# Exploring a nanobody's interface with a polymer-forming cytoskeletal protein

The target was a polymer-forming cytoskeletal protein from Desulfuromonadales.

Target sequence: MGRKEKKSSPKDTSIQSGEIRAFLGEGSKFEGTLVFDDIVRMDGHFQGSVTSTDTLIAGHSAQIQADIKVGTLILSGSFKGTIEARNKVELRAPAVVEGTIQTPVLVVEEGVVLNSSITMPTGQADFAGTAGATE

Starting nanobody, numbered sequentially along the chain: EVQLVESGGGLVQPGGSLRLSCAASGFTSDNYADHWVRQAPGKGLEWIGRILDGYSLKYAPSLKSLVTISRDNSKNTLYLQMNSLRAEDTATYYCVREDYLEGGGPTEHWGQGTTVTVSS

Folding the sequences together gives this model.
């Protein structure tokens, strides 16, 4: 009779173990200041300001009224306020965006409603702008 | 039907360099972060770094000067370049895709791993 020893596969282990990550789920409401330096997913209501060196992903159920300063914003939900992104803003259907956007790269999916002033910093010769992207 | 397949492992001499590849198939979402992790024999998992959409790139502080992570989205392939390899870099290397799906928390997809052996 021998002791059976089975080595765990990597599939039984999460890379998120020991890290703090923020997730604002659908139905949550938050008012205040959010500061982070990793990836945050937001599906609820948020009012205030967001500051990050990294990425905010706002899902289709997100309703955001904020001043946002991030590396990258990926947004499918409703937004009103100001967006400053160092790298990229990507708007996905059915996003509705009102206010101002400053970003070197803007990607707009078909079906997005965009009622915003857009400023794109210069200085990148291979910069892929999507200003004027459509319906 | 989603799949991650690592390749490029093998035997390499100390001081050498190696580039690992991770081919992804069956994924349709653009909301993902791709990670490299490794597991040396008899040790736990060690996170190497990650990349999201080409702009969000982070490395473990101890490995930052030794490795480079890149991704070619046209080939749906993640890369890990390793330089100045030493015996302690002997490990099984895994790519992991963290998918940030709408309406839920992220899900992880793991490859099967590729083994790198650094030995004289």
């Amino acid at each position: 009779m021998g002791r059976k020893e089975k080595k765990s596969s990597p599939k039984d282990t999460s890379i998120q173990s020991g890290e703090i990550r923020a997730f604002l789920g659908e139905g949550s409401k938050f008012e205040g200041t959010l500061v982070f330096d990793d990836i945050v997913r937001m599906d609820g209501h948020f009012q205030g300001s967001v500051t990050s060196t990294d990425t905010l992903i706002a899902g289709h159920s997100a309703q955001i009224q904020a001043d946002i300063k991030v590396g990258t914003l990926i947004l499918s939900g409703s937004f009103k306020g100001t967006i400053e992104a160092r790298n990229k803003v990507e708007l996905r259907a059915p996003a509705v965006v009102e206010g101002t956007i400053q970003t070197p790269v803007l990607v707009v999916e078909e079906g997005v409603v965009l009622n915003s002033s857009i400023t794109m910093p210069t200085g990148q010769a291979d910069f892929a702008g999507t200003a004027g992207a459509t319906e | 039907e989603v799949q991650l397949v690592e390749s490029g492992g093998g035997l390499v001499q100390p001081g050498g360099s190696l580039r690992l590849s991770c081919a992804a198939s069956g994924f349709t979402s653009d909301n993902y972060a791709d990670h490299w992790v490794r597991q040396a024999p008899g040790k736990g998992l060690e996170w190497i770094g990650r990349i999201l959409d080409g702009y969000s790139l982070k490395y473990a502080p101890s490995l930052k000067s030794l490795v480079t992570i890149s991704r070619d989205n046209s080939k749906n392939t993640l890369y890990l370049q390793m330089n100045s390899l030493r015996a302690e870099d002997t490990a099984t290397y895994y790519c992991v895709r963290e998918d940030y799906l709408e309406g839920g928390g992220p899900t992880e997809h793991w490859g099967q791993g590729t083994t790198v052996t650094v030995s004289s």

All structures and effects on binding here were computed, so they are plausible estimates rather than measurements.

## 1. Position 55

Glycine in place of the binder's Tyr55 came out far behind the starting design in the prediction. This CDR2 tyrosine had rested against target Asn87 and Lys88, and without it the nanobody could not be placed reliably. Losing the ring and loosening the backbone may both have mattered.

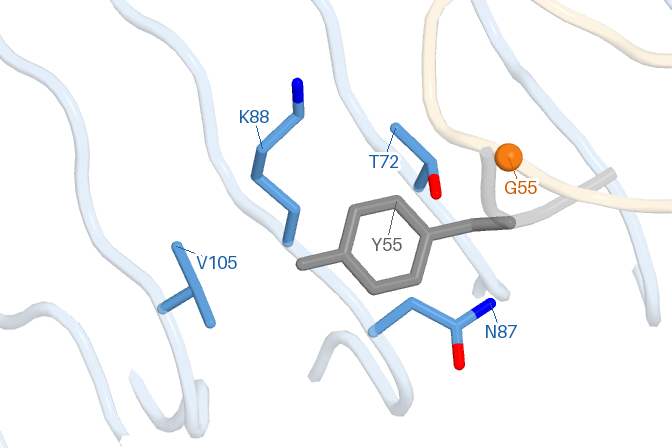
Glycine (new, orange) in place of Tyr55 (old, gray), overlaid on the earlier pose, with target residues including Asn87 and Lys88 in blue. The close-ups each come from a single predicted structure, whose polar contacts are dashed; some don't hold up in repeat predictions, and the text doesn't count them.

## 2. Position 52

Aspartate in place of Leu52, in CDR2, fell far behind in the prediction. Leucine had touched target Ile39 and Thr55, whereas this candidate had no dependable pose. A charge was probably costly to bury against that largely nonpolar surface.

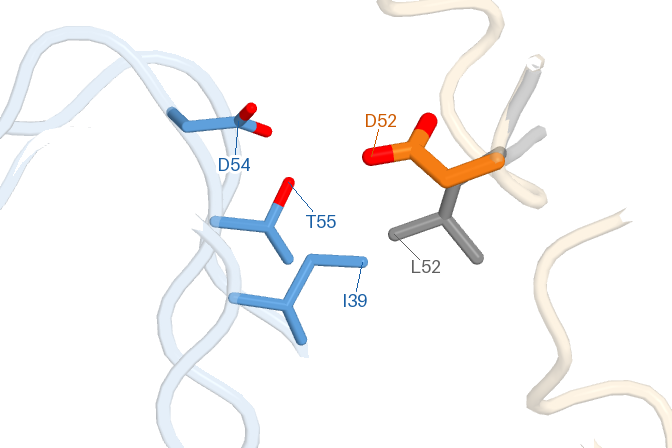
Aspartate in place of Leu52, overlaid on the earlier pose beside target Ile39, Asp54 and Thr55.

## 3. Position 31

With aspartate in place of Asn31, the candidate came out ahead in the prediction and became the current lead. The CDR1 asparagine had only grazed target Ile57, Ile74 and Arg92. Aspartate settled against Ile57 and formed salt bridges with target Arg41 and Arg92, suggesting that a similarly sized but negative side chain suited these basic neighbors. Binder Glu102 also gained a hydrogen bond to target Ser61.

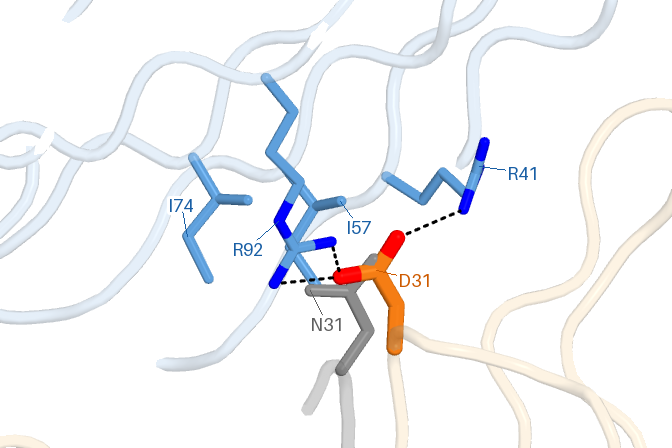
Aspartate in place of Asn31, with target Arg41, Ile57, Ile74 and Arg92.

## 4. Positions 58 and 98

Threonine in place of Lys58 and tryptophan in place of Glu98 together came out behind the current lead in the prediction. In CDR2, threonine lost lysine's hydrogen bond to the target Asp37 backbone and its salt bridge to target Asp54. In CDR3, tryptophan traded a salt bridge with target Arg21 for a brush with target Gly18. The pose moved, and neither replacement could be blamed alone.

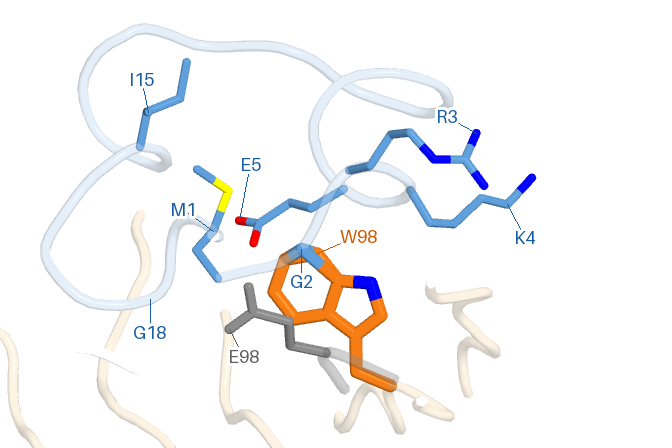
Tryptophan in place of Glu98, with the target's N-terminal residues, Ile15 and Gly18.

## 5. Position 53

The prediction put leucine in place of Asp53 far behind. The CDR2 aspartate had formed a salt bridge with target Lys88, and no reliable pose emerged without it. An acid plausibly suited these basic surroundings better than a hydrocarbon did.

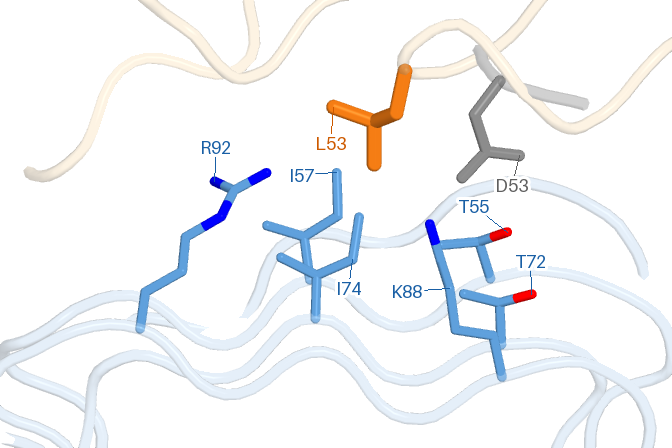
Leucine in place of Asp53, overlaid on the earlier pose near target Ile74, Lys88 and Arg92.

## 6. Position 103

Serine in place of Gly103 came out behind in the prediction. The CDR3 glycine's backbone had hydrogen-bonded to target Asp43, while serine merely skimmed target Arg41. The nanobody shifted, and its Glu102 lost a salt bridge to that arginine. The loop may have needed a conformation that glycine adopts more easily.

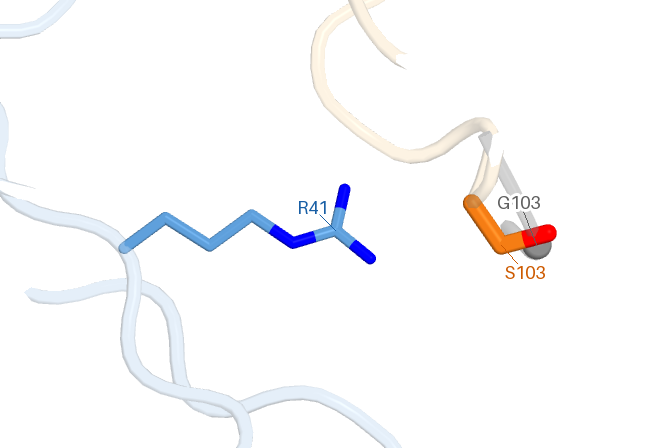
Serine in place of Gly103 near target Arg41, with the earlier binder overlaid on the new pose.

## 7. Positions 57 and 105

A candidate with isoleucine in place of Leu57 and proline in place of Gly105 came out ahead in the prediction, and both replacements were carried forward. CDR2 position 57 had no lasting target contact before or after, but the CDR3 proline gained one with target Phe23. Binder Glu98 added a hydrogen bond to target Gln16, while binder Asp31 lost its bridge to target Arg41. Proline may have helped through ring packing and loop stiffening, though it was never tested alone.

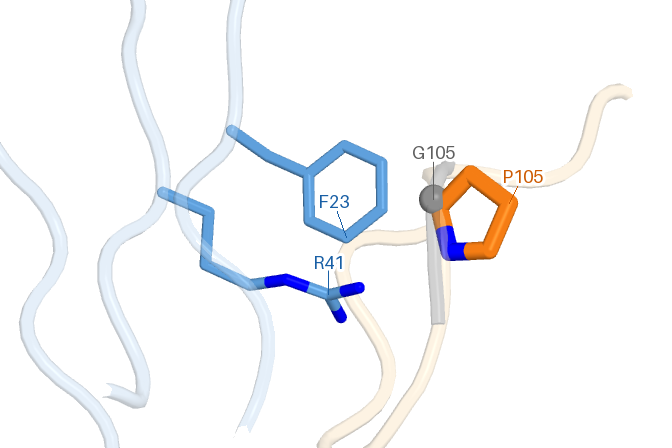
Proline in place of Gly105, with target Phe23 and Arg41.

## 8. Positions 30 and 53

Tyrosine in place of Asp30, combined with glutamine in place of Asp53, finished far behind in the prediction. The CDR1 tyrosine leaned on target Arg92, which aspartate had scarcely reached. Glutamine, however, gave up the salt bridge to target Lys88 and only grazed target Ile74 and Arg92. Removing two acids near basic residues was a possible cause.

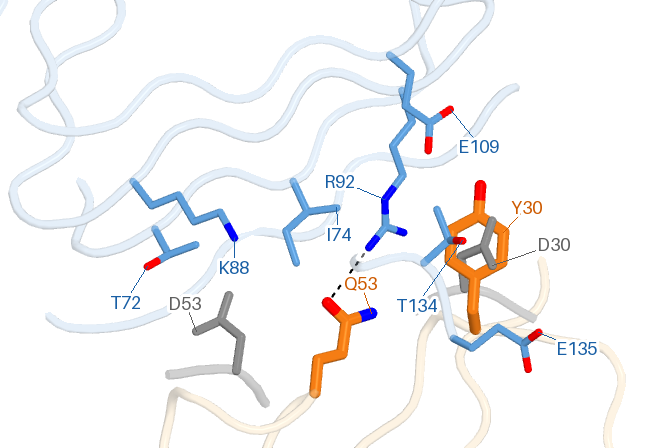
Tyrosine in place of Asp30 and glutamine in place of Asp53, with target Ile74, Lys88 and Arg92.

## 9. Position 50

Leucine in place of Arg50 left the candidate far behind in the prediction. This CDR2 arginine had paired with target Asp38 and Asp54 while lying against target Ile39. Leucine could not complement those acids, which probably explained the lack of a trustworthy pose.

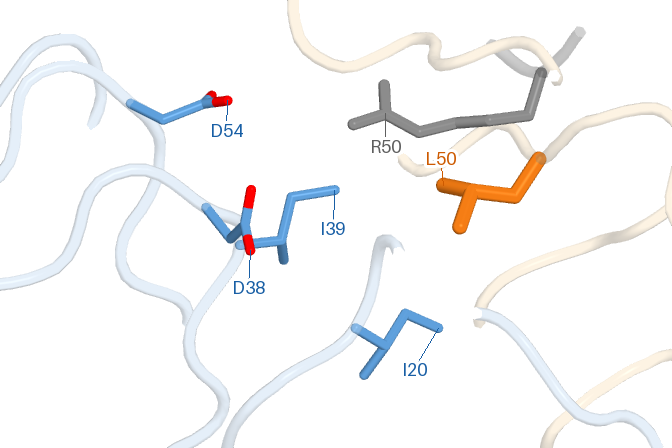
Leucine in place of Arg50, with target Asp38, Ile39 and Asp54.

## 10. Position 55

Aspartate in place of Tyr55 came out behind in the prediction. Packing against target Asn87 and Lys88 disappeared, as did the bridge from binder Lys58 to target Asp54. Despite the nearby target lysine, a short acid apparently could not stand in for a ring.

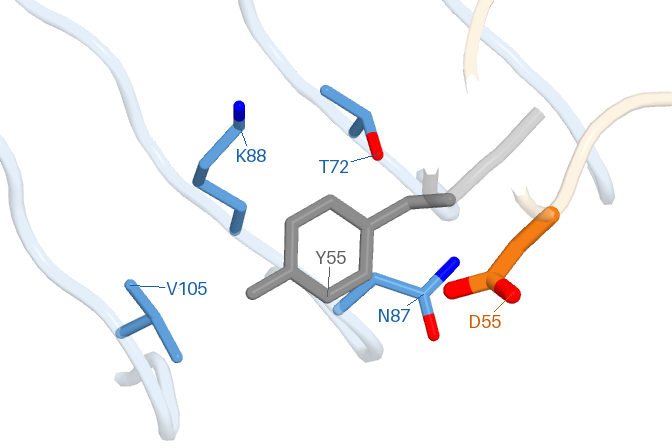
Aspartate in place of Tyr55, with target Asn87 and Lys88.

## 11. Position 55

Phenylalanine in place of Tyr55 came out about level in the prediction and was not kept. It retained contact with target Asn87 but not Lys88, and the binder's Lys58 and Tyr100 lost polar contacts. The tie suggested that the ring mattered more than the hydroxyl.

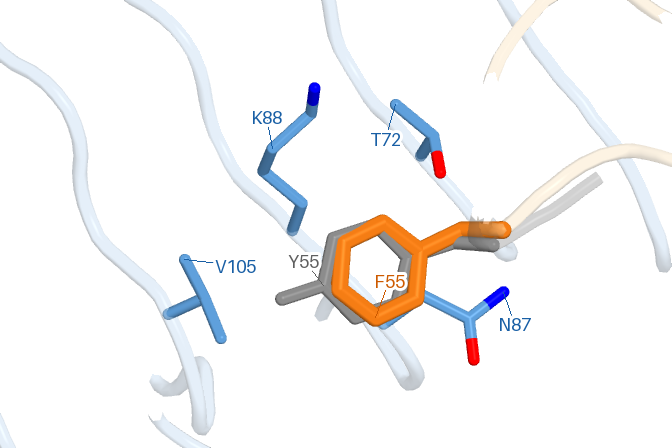
Phenylalanine in place of Tyr55, with target Asn87 and Lys88.

## 12. Positions 55 and 101

With leucine in place of Tyr55 and glutamate in place of Leu101, the candidate fell behind in the prediction. Leucine preserved the packing against target Asn87 and Lys88 and added a backbone hydrogen bond to the former. In CDR3, position 101 lost its backbone hydrogen bond to target Arg41. The pose changed, and the replacements' separate effects remained unknown.

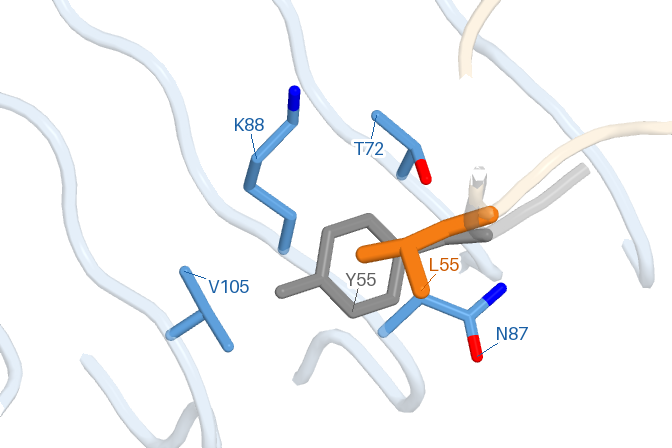
Leucine in place of Tyr55, with target Asn87 and Lys88.

## 13. Position 52

Phenylalanine in place of Leu52 came out ahead in the prediction and joined the current lead. It kept leucine's contacts with target Ile39 and Thr55 and extended to target Ile57 and Ile74. Fuller coverage of these hydrophobic strands seemingly outweighed two losses: binder Asp53's bridge to target Lys88 and binder Tyr100's hydrogen bond to target Arg21. That bridge was therefore unlikely to be the whole explanation for the earlier results at position 53.

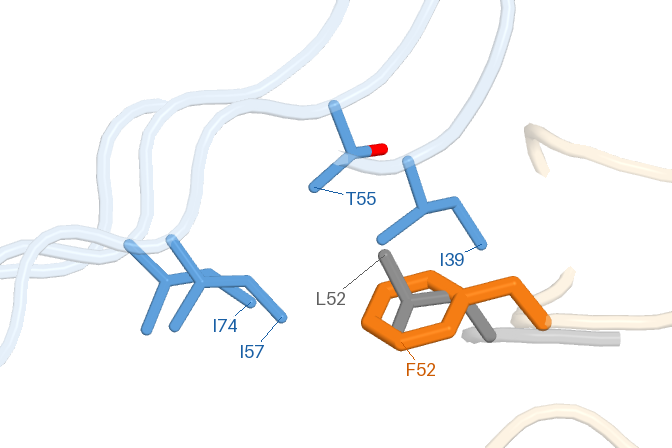
Phenylalanine in place of Leu52, with target Ile39, Thr55, Ile57 and Ile74.

## 14. Positions 35 and 100

Tyrosine in place of His35 and aspartate in place of Tyr100 landed far behind in the prediction. CDR1 position 35 lost contact with target Ile15. In CDR3, aspartate gained a salt bridge to target Arg41 and touched target Ile20, but abandoned target Ile39 and Ile57 as the pose moved. The new charge pair apparently could not offset the combined loss of packing.

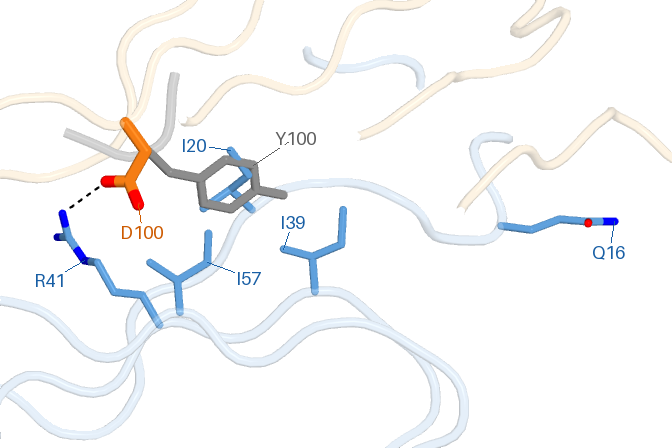
Aspartate in place of Tyr100, with target Ile20, Ile39, Arg41 and Ile57.

## 15. Position 104

Tryptophan in place of Gly104, in CDR3, came out far behind in the prediction. It pressed against target Phe23, which glycine had hardly touched, but its bulk seemed to displace the binder. Binder Tyr100 lost target Ile57, and binder Glu102 lost its packing against target Arg41 and its hydrogen bond to the target His60 backbone.

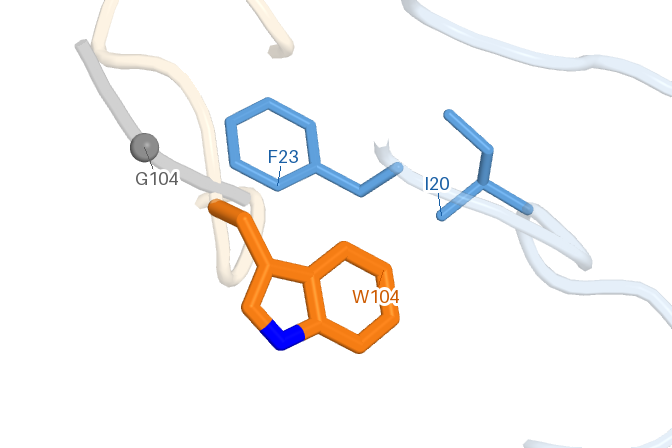
Tryptophan in place of Gly104, with target Ile20 and Phe23.

## 16. Position 52

Threonine in place of Phe52 dropped far behind in the prediction. Of the ring's contacts, only a faint touch on target Ile39 survived, and in the altered pose binder Tyr55 left target Asn87. Threonine was probably too small and polar for this patch.

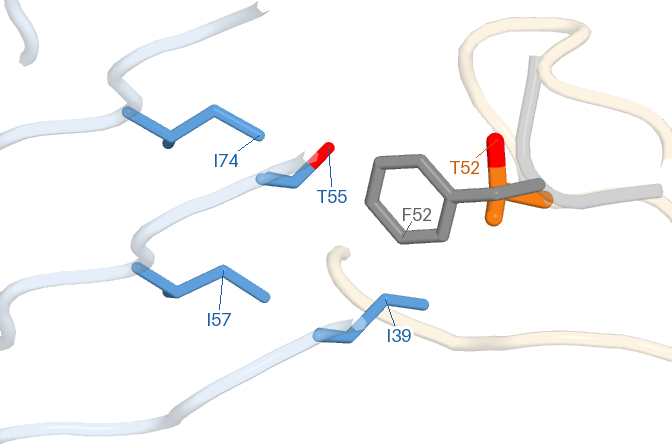
Threonine in place of Phe52, with target Ile39, Thr55, Ile57 and Ile74.

## 17. Position 54

Glutamate in place of the binder's Gly54 came out ahead in the prediction and was kept. Neither residue made a stable target contact from this CDR2 position. Binder Gly103 gained a backbone hydrogen bond to target Asp43, but the contacts offered no direct explanation.

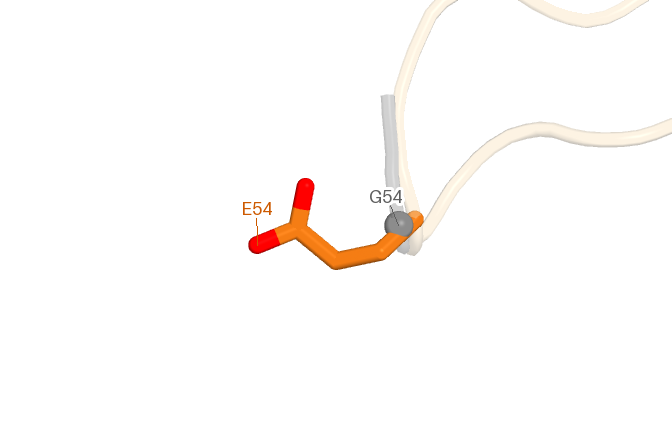
Glutamate in place of Gly54, with no target residue close enough to be drawn.

## What the predictions favored

The best design came out far ahead of the start in the prediction. It carried aspartate in place of Asn31, phenylalanine in place of Leu52, glutamate in place of Gly54, isoleucine in place of Leu57 and proline in place of Gly105.

Final sequence: EVQLVESGGGLVQPGGSLRLSCAASGFTSDDYADHWVRQAPGKGLEWIGRIFDEYSIKYAPSLKSLVTISRDNSKNTLYLQMNSLRAEDTATYYCVREDYLEGGPPTEHWGQGTTVTVSS

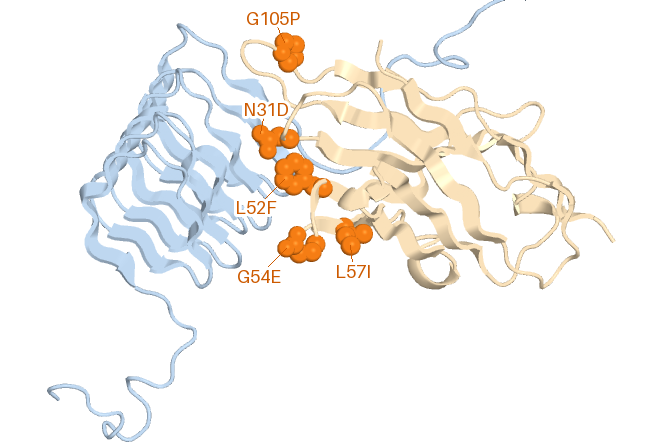
The final complex, with the target pale blue, the binder pale orange and side chains that differ from the start as orange spheres.

The predictions favored aromatic cover for the target's hydrophobic strands around Ile39 and Ile57, supplied by binder Phe52 and Tyr100, plus a ring at binder position 55 beside target Asn87. Around this core they favored complementary charges: binder Arg50 and Lys58 toward the target's aspartates, binder Asp31 and Glu102 toward its arginines, and a retained aspartate at binder position 53. In the binder's CDR3, they preferred glycines at 103 and 104 and accommodated proline at 105 against target Phe23.

They disfavored small polar or acidic residues at binder position 52, glycine or aspartate at 55, loss of charge at 50 or 53, and added bulk that won one contact while disturbing the rest of the interface.